# Recognizing a helical surface on a MarR family regulator

A protein surface that mixes hydrocarbon with charge sets a binder two tasks: to cover the nonpolar groups closely, and to avoid stranding polar ones away from water. The site studied here, on a MarR family transcriptional regulator from Alphaproteobacteria, is such a surface, made of helices and a loop bearing both acidic and basic side chains. The binder is a helical miniprotein of 91 residues. All structures and outcomes described here are computational predictions, not experimental measurements.

Target sequence: MKEDSKPYKWPSRTDSLGYMVNWAARLFAREMDEALRPFGLMSGQLPVIFALADGKTRSQRELVNLAAVEQSTMAKTLSRMERDGLIERKPDPNDRRSTTISLSPLMSVRLPEVAAAVAVINARSHTHLSEEEGERLLDLLHWAIKGLAERP

Starting binder: MRRLSREERLRRIRRFRRLLERLKREVRRLLEGNPEEQPEVEMFFGSLSFFALGELARYINSDDFEEIMEELERKLYRKVARFRKRMRRSR

The predicted pose of the binder on its target:
Amino acid sequence: MKEDSKPYKWPSRTDSLGYMVNWAARLFAREMDEALRPFGLMSGQLPVIFALADGKTRSQRELVNLAAVEQSTMAKTLSRMERDGLIERKPDPNDRRSTTISLSPLMSVRLPEVAAAVAVINARSHTHLSEEEGERLLDLLHWAIKGLAERP
Amino acid sequence: MRRLSREERLRRIRRFRRLLERLKREVRRLLEGNPEEQPEVEMFFGSLSFFALGELARYINSDDFEEIMEELERKLYRKVARFRKRMRRSR
Repeated sequence: MKEDSKPYKWPSRTDSLGYMVNWAARLFAREMDEALRPFGLMSGQLPVIFALADGKTRSQRELVNLAAVEQSTMAKTLSRMERDGLIERKPDPNDRRSTTISLSPLMSVRLPEVAAAVAVINARSHTHLSEEEGERLLDLLHWAIKGLAERP
Repeated sequence: MRRLSREERLRRIRRFRRLLERLKREVRRLLEGNPEEQPEVEMFFGSLSFFALGELARYINSDDFEEIMEELERKLYRKVARFRKRMRRSR
């Protein structure tokens, strides 16, 4: 390791998939948060946005299952989004004790612009990748995630 | 810069929605007897819809809209094909 040429105390990036994935995740979160700020959104809310992007309404239980996050984390995320006017809750017409969650009308109108802003960040991540390399990277990440999600 | 009429804009949006509905049907066929895969399939379609909305937003007013829609359709079907291949391998 060259002392004067090393990035500020960054460990070797090429030796660990886990290290590299976490580093990429932090960079994506930072860049996405900045891009989403004009919309009153945070990168951590994107899984909810993705799950509702097709216009379908869903319960909190469905969103937990879809986003693969803990129930308490989803509850906090949805509460903040509702407070910020990003989602709505309505009584489930088939079960009055349940609610369904949808994007608010304002958020639904803005959704294409939000998606375009996210696409700019994703395009920047491909700057040094061919289209094929980017698709291959996604495929490999899916298999790595599958390996981690399966318990021995 | 030429502004689209409201009717032309709505027509383009309807074409886009029909493309997504066709893709939704294709993706749902992946569940053939495997309902436990439904969360992955639904999240994939949500992500696909989100991606496609971003492309629509960038190009809804383009004079090249027809060519862009054809390219978008090819990209979306490629994403579906790769997802289908992953789902079969994971079984």

At the outset, the binder's second helix lies across the target's Phe50, its charged loop and the helix running from Leu111. The third helix meets the stretch from Glu135 to Lys146. Each round mutates the best design so far and is compared with it.

## The contacts of the second and third helices

Round 1 changes serine 47 to methionine and arginine 86 to leucine, and our calculations indicate that the pair favors complex formation. On the second helix, Met47 rests against the target's Phe50, which serine only grazed. On the third, Leu86 gives up arginine's salt bridge to the target's Asp139 and hydrogen bond to His142, but still lies against His142 and Trp143. Nonpolar contact with these rings may outweigh the lost polar bonds, though neither mutation can be credited alone. Both are carried forward.

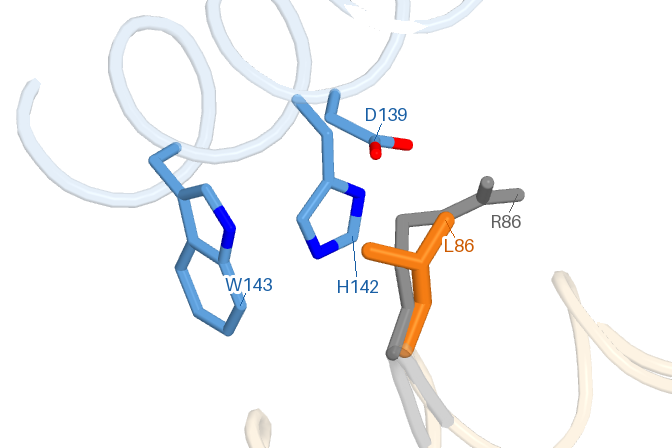
Arginine 86 to leucine beside the target's Asp139, His142 and Trp143, with the old side chain gray, the new one orange and target residues blue. These views use one predicted model apiece and draw its polar contacts as dashes; the text goes by what most predictions agree on, which may be fewer bonds.

When round 2 introduces alanine 57 to tyrosine, predicted binding improves. Alanine, on the second helix, reached only the target's Pro112, whereas tyrosine extends over Glu113 and Ala116 as well. The broad ring probably covers surface that a methyl group leaves open, and it is retained.

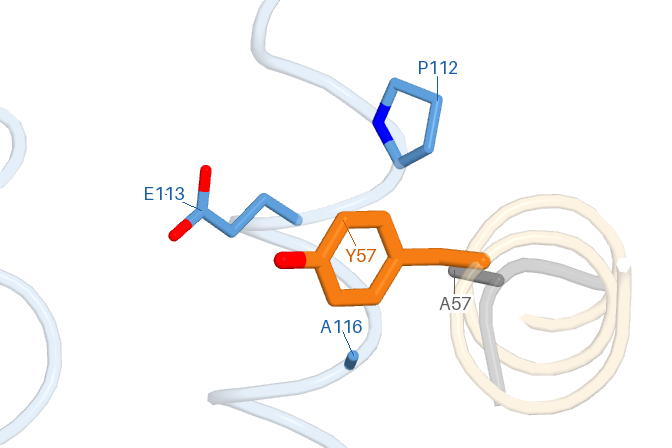
Alanine 57 to tyrosine, with the target's Pro112, Glu113 and Ala116.

Round 3 tests methionine 43 to tryptophan with leucine 53 to serine. The predicted verdict is a large loss. The binder's Met43 had nestled among the target's Pro47, Phe50, Ala51 and Leu66, while its Leu53 covered the target's Leu111 and Pro112. The variant cannot be placed reliably on the target, so its contacts are unknown. A rigid indole may not fit where flexible methionine does, and serine may be too short to replace leucine.

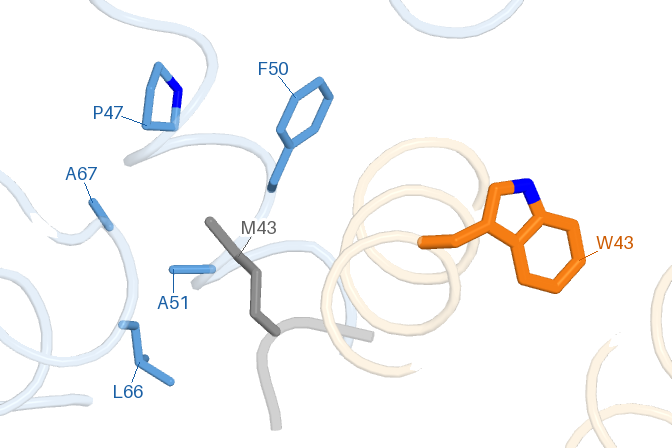
Methionine 43 to tryptophan, laid onto the earlier design's pose, with the target's Pro47, Phe50, Ala51, Leu66 and Ala67.

In round 4, the variant with the binder's phenylalanine 50 changed to tyrosine seems, by calculation, to bind far less strongly. Phenylalanine occupies a hydrophobic pocket lined by the target's Ile49, Phe50, Ala53, Leu111, Val114, Ala115 and Val118. Tyrosine keeps most of these neighbors but loses Val114. The likely trouble is its hydroxyl, which needs extra room and must shed water without an evident hydrogen-bonding partner.

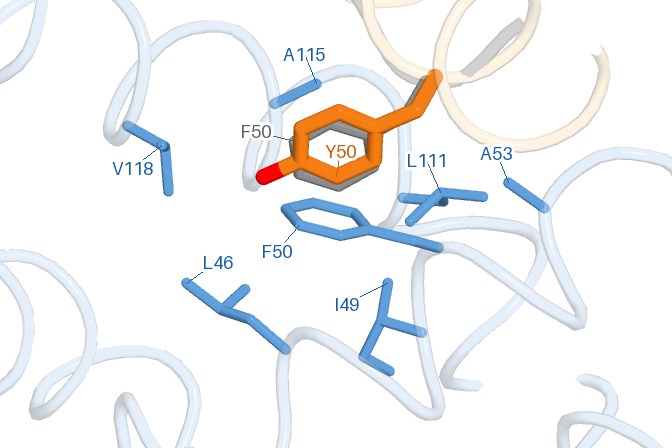
Phenylalanine 50 to tyrosine among the target's Leu46, Ile49, Phe50, Ala53, Leu111, Ala115 and Val118.

For round 5, methionine 47 to glutamate with arginine 89 to lysine, our calculations indicate a neutral effect, and the pair is not adopted. Glu47 still touches the target's Phe50, and Lys89, on the third helix, still leans on the target's Trp143. The methylene groups of either side chain may be enough to sustain these contacts.

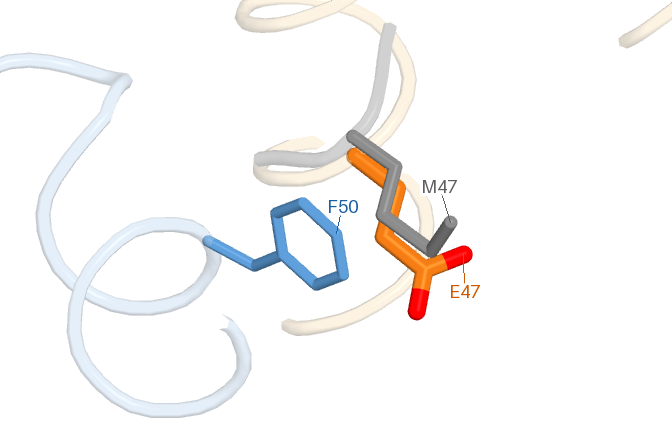
Methionine 47 to glutamate next to the target's Phe50.

When round 6 introduces arginine 82 to tryptophan and serine 90 to phenylalanine, both on the third helix, predicted binding weakens. Trp82 stays against the target's Leu138, but loses contact with Glu135 and cannot form arginine's salt bridge to Asp139, which the binder's Arg89 takes up. Phe90 spreads over the target's His142, Trp143 and Lys146, where serine made little contact, while the binder's Leu86 loses Trp143. The added bulk may simply displace useful interactions.

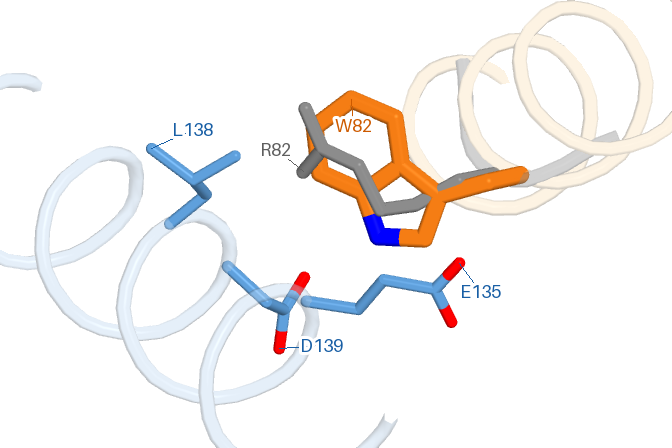
Arginine 82 to tryptophan, with the target's Glu135, Leu138 and Asp139.

Round 7 pairs phenylalanine 50 to tyrosine with serine 90 to proline, and the computed verdict is a large loss. Tyr50 now misses the target's Ala53 as well as Val114. Pro90 touches the target's Trp143, although proline generally sits poorly in a helix. Since tyrosine alone is so costly, the proline's share cannot be judged.

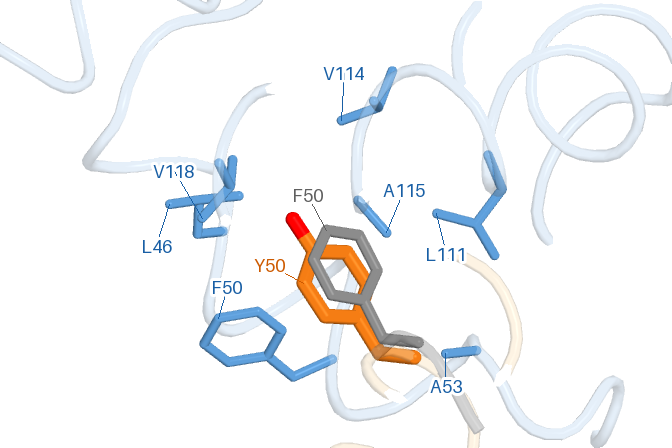
Phenylalanine 50 to tyrosine, with the target's Leu46, Phe50, Ala53, Leu111, Val114, Ala115 and Val118.

## Along the second helix and the target's charged loop

The round 8 variant, proline 39 to phenylalanine with tyrosine 57 to lysine, is expected to bind far less strongly. Phe39 meets the target's Asn65 and Leu66, as proline did, and Lys57 meets the same Pro112, Glu113 and Ala116 as tyrosine. These unchanged neighbors do not explain the result. Lysine may cover the surface less well than a ring, or proline may help shape the start of the helix.

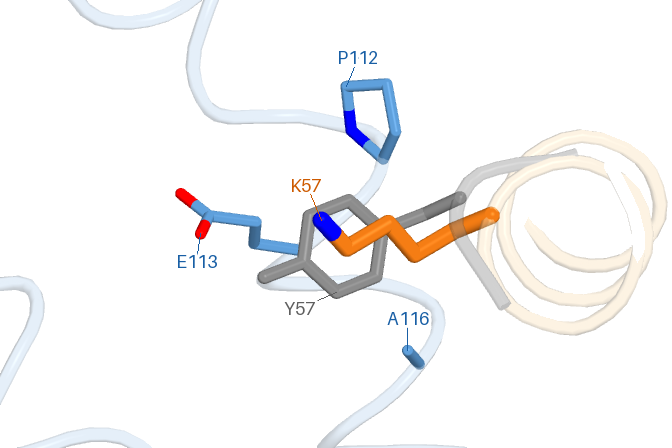
Tyrosine 57 to lysine beside the target's Pro112, Glu113 and Ala116.

In round 9, our calculations indicate that glutamate 42 to tyrosine with leucine 53 to isoleucine disfavors complex formation. The binder's Glu42 forms salt bridges with the target's Lys56 and Arg58, despite the like charge of Asp54 nearby. Tyrosine exchanges these for packing against Arg58 and Leu66. Ile53 keeps leucine's contacts with the target's Leu111 and Pro112, so the lost charge pairing is the more visible suspect.

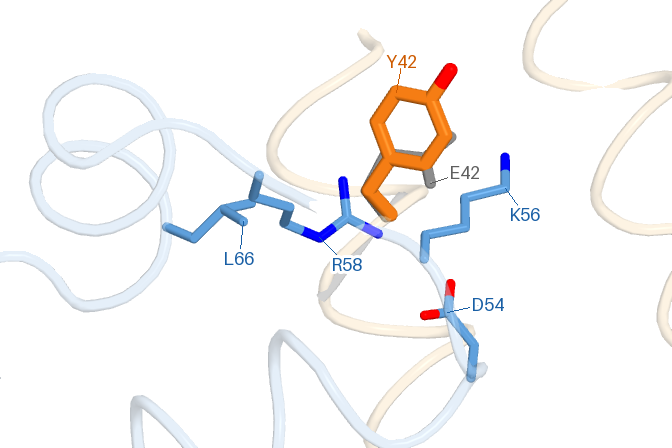
Glutamate 42 to tyrosine, with the target's Asp54, Lys56, Arg58 and Leu66.

When round 10 introduces phenylalanine 45 to lysine and phenylalanine 50 to isoleucine, modelled binding weakens. Phe45 only brushed the target's Asp54, and its replacement puts a positive charge near the target's Lys56. Ile50 no longer reaches the target's Ile49, Val114 or Val118. Both repulsion and an underfilled pocket could contribute.

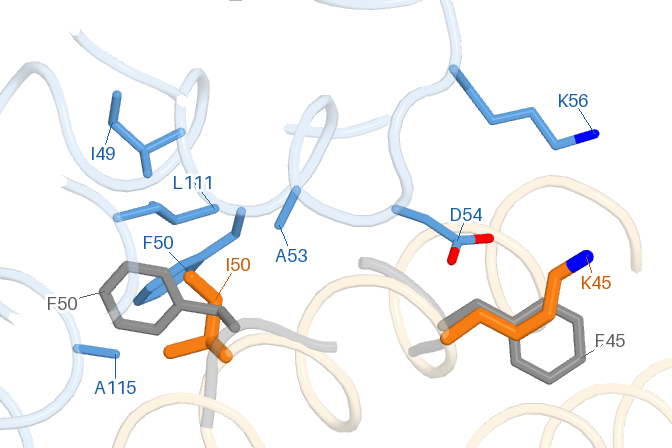
Phenylalanine 45 to lysine and phenylalanine 50 to isoleucine, with the target's Ile49, Phe50, Ala53, Asp54, Lys56, Leu111 and Ala115.

## The pocket rim and its surroundings

Round 11 tests leucine 53 to lysine with lysine 85 to glutamate. The predicted verdict is a gain, and both are kept. Lys53 releases the target's Leu111, stays against Pro112 and donates a hydrogen bond to the backbone of the target's Ala53. Elsewhere, the binder's Phe51 gains the target's Val118 and Ala119 and its Met43 gains Ala67, while its Arg78 loses a salt bridge to Glu135. Lysine's long chain and polar tip plausibly suit the pocket's edge. Position 85, on the third helix, has no lasting target contact in either form, but an indirect contribution cannot be excluded.

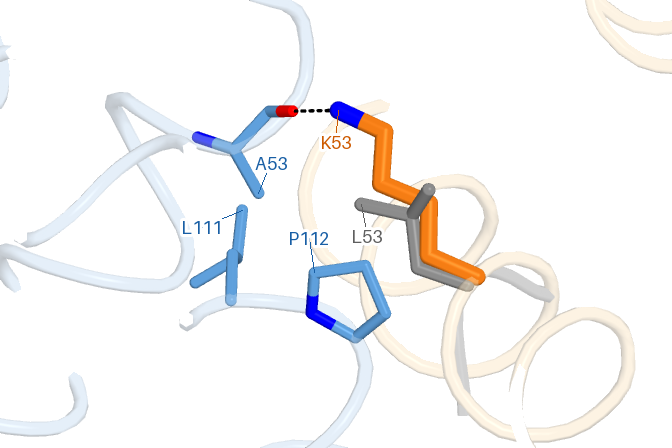
Leucine 53 to lysine near the target's Ala53, Leu111 and Pro112.

In round 12, the variant with lysine 53 to isoleucine and leucine 86 to asparagine is predicted to bind far less strongly. Ile53 keeps the target's Pro112 but cannot make the hydrogen bond, and the binder's Phe51 withdraws from Val118 and Ala119. Asn86 remains against the target's His142 and Trp143, though a small amide probably covers those rings less well than leucine. The two effects cannot be separated.

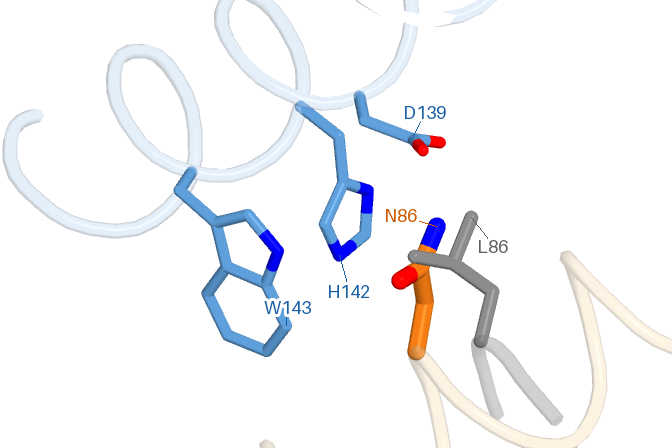
Leucine 86 to asparagine, with the target's Asp139, His142 and Trp143.

Our calculations indicate that round 13, serine 49 to isoleucine with isoleucine 68 to valine, is neutral toward complex formation. The binder's Ile49 rests on the target's Asp54 just as serine did, and position 68, on the third helix, makes no steady contact before or after. Neither mutation is retained.

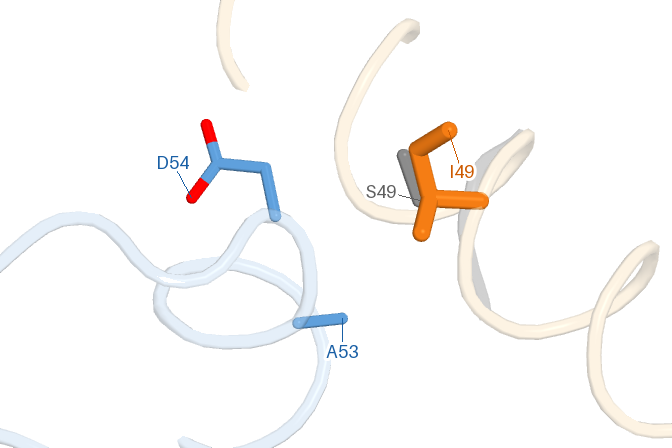
Serine 49 to isoleucine beside the target's Ala53 and Asp54.

When round 14 introduces serine 49 to isoleucine alone, predicted binding is essentially unchanged, and serine stays. The contact is again with the target's Asp54, whose carboxylate presumably offers extra hydrocarbon little reward. By comparison, valine 68 also appears to have mattered little.

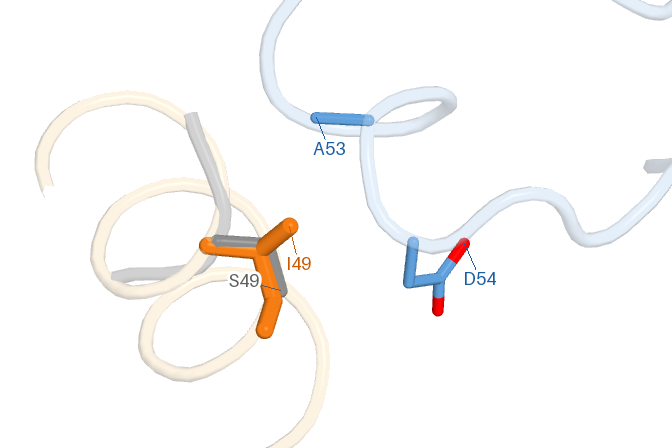
Serine 49 to isoleucine as a single mutation, with the target's Ala53 and Asp54.

Round 15 tests glycine 54 to phenylalanine, and the computed verdict is a large loss. The binder's glycine lies lightly over the target's Pro112, Ala115 and Ala116. Phenylalanine presses on Ala115, Ala116 and Ala119, but the binder's Met43 loses the target's Pro47 and Ala67, and its Lys53 loses Pro112. The ring probably wedges apart helices that glycine allows to approach closely.

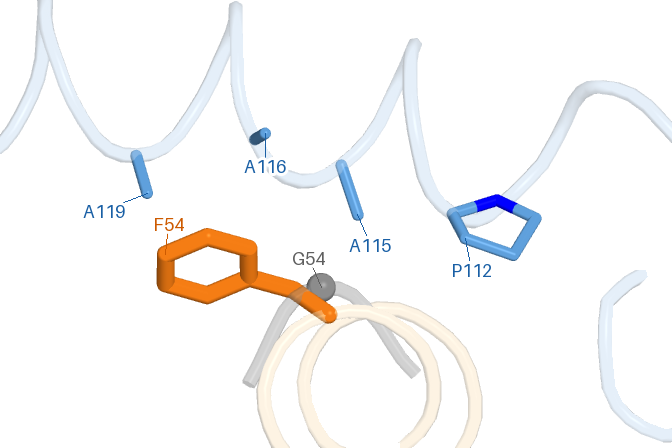
Glycine 54 to phenylalanine, with the target's Pro112, Ala115, Ala116 and Ala119.

## The first helix and the central pocket

In round 16, the arginine 22 to lysine variant seems, by calculation, to bind about as strongly as the best design so far, and is not adopted. This first-helix position keeps its positive charge and has no persistent contact with the target either way.

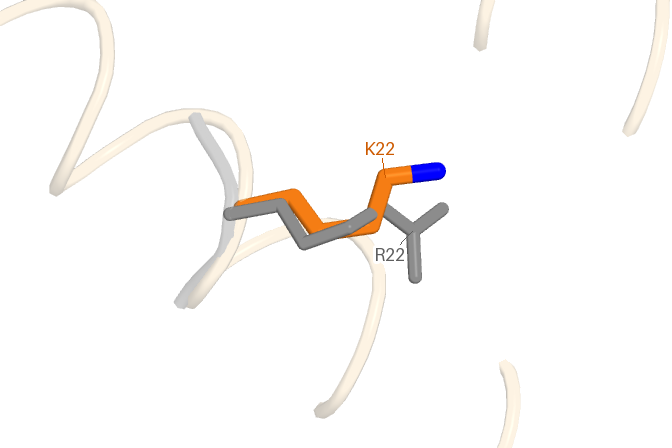
Arginine 22 to lysine, with no target residue near enough to be drawn.

For round 17, our calculations indicate that arginine 28 to tryptophan with phenylalanine 50 to isoleucine strongly disfavors complex formation. Trp28 removes a positive charge from near the target's Lys56 but scarcely touches it. Ile50 again falls short of the target's Ile49, Val114 and Val118, while the binder's Pro39 loses Asn65 and Leu66 and its Met43 loses Pro47. Poor filling of the pocket is a likely cause, although isoleucine is never tested alone at this position.

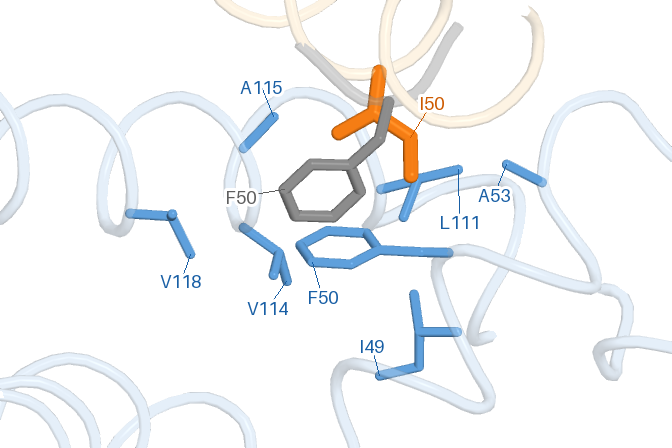
Phenylalanine 50 to isoleucine among the target's Ile49, Phe50, Ala53, Leu111, Val114, Ala115 and Val118.

## The interface as a whole

The best design overall emerges from round 11 and carries Met47, Lys53, Tyr57, Glu85 and Leu86. It is predicted to bind far better than the starting design, with a confidently modelled interface.

Final binder: MRRLSREERLRRIRRFRRLLERLKREVRRLLEGNPEEQPEVEMFFGMLSFFAKGELYRYINSDDFEEIMEELERKLYRKVARFRELMRRSR

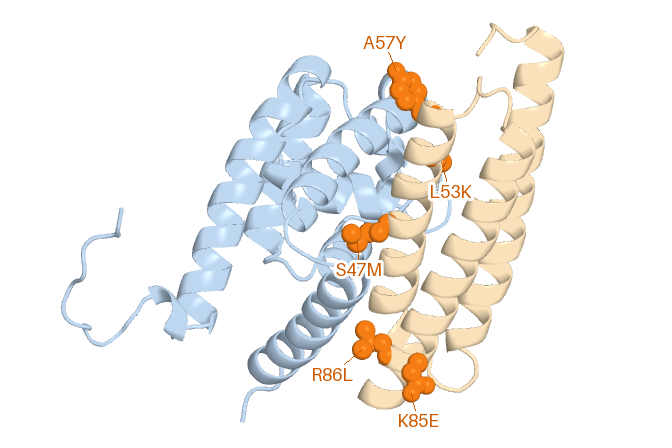
The final complex, with the target pale blue, the binder pale orange and the side chains that differ from the start as orange spheres.

The predictions favor a closely fitted second helix. The clearest evidence comes from single mutations in the binder: phenylalanine at 50 fills the hydrophobic pocket, glycine at 54 leaves room for the target's helix, and tyrosine at 57 covers the target's Pro112, Glu113 and Ala116.

Paired mutations suggest, less firmly, a flexible nonpolar chain at binder position 43, an acid at 42 facing the target's Lys56 and Arg58, and lysine at 53 to reach the target's backbone. On the third helix they favor arginine at 82, near the target's Glu135 and Asp139, and leucine at 86, against its His142 and Trp143. Binder positions 22, 47, 49, 68 and 89 appear tolerant of the replacements tried in the neutral rounds.

Above all, the predictions argue against adding a hydroxyl to the ring at 50 or a bulky side chain at 54, and they caution against underfilling the pocket or trading salt bridges for aromatic bulk.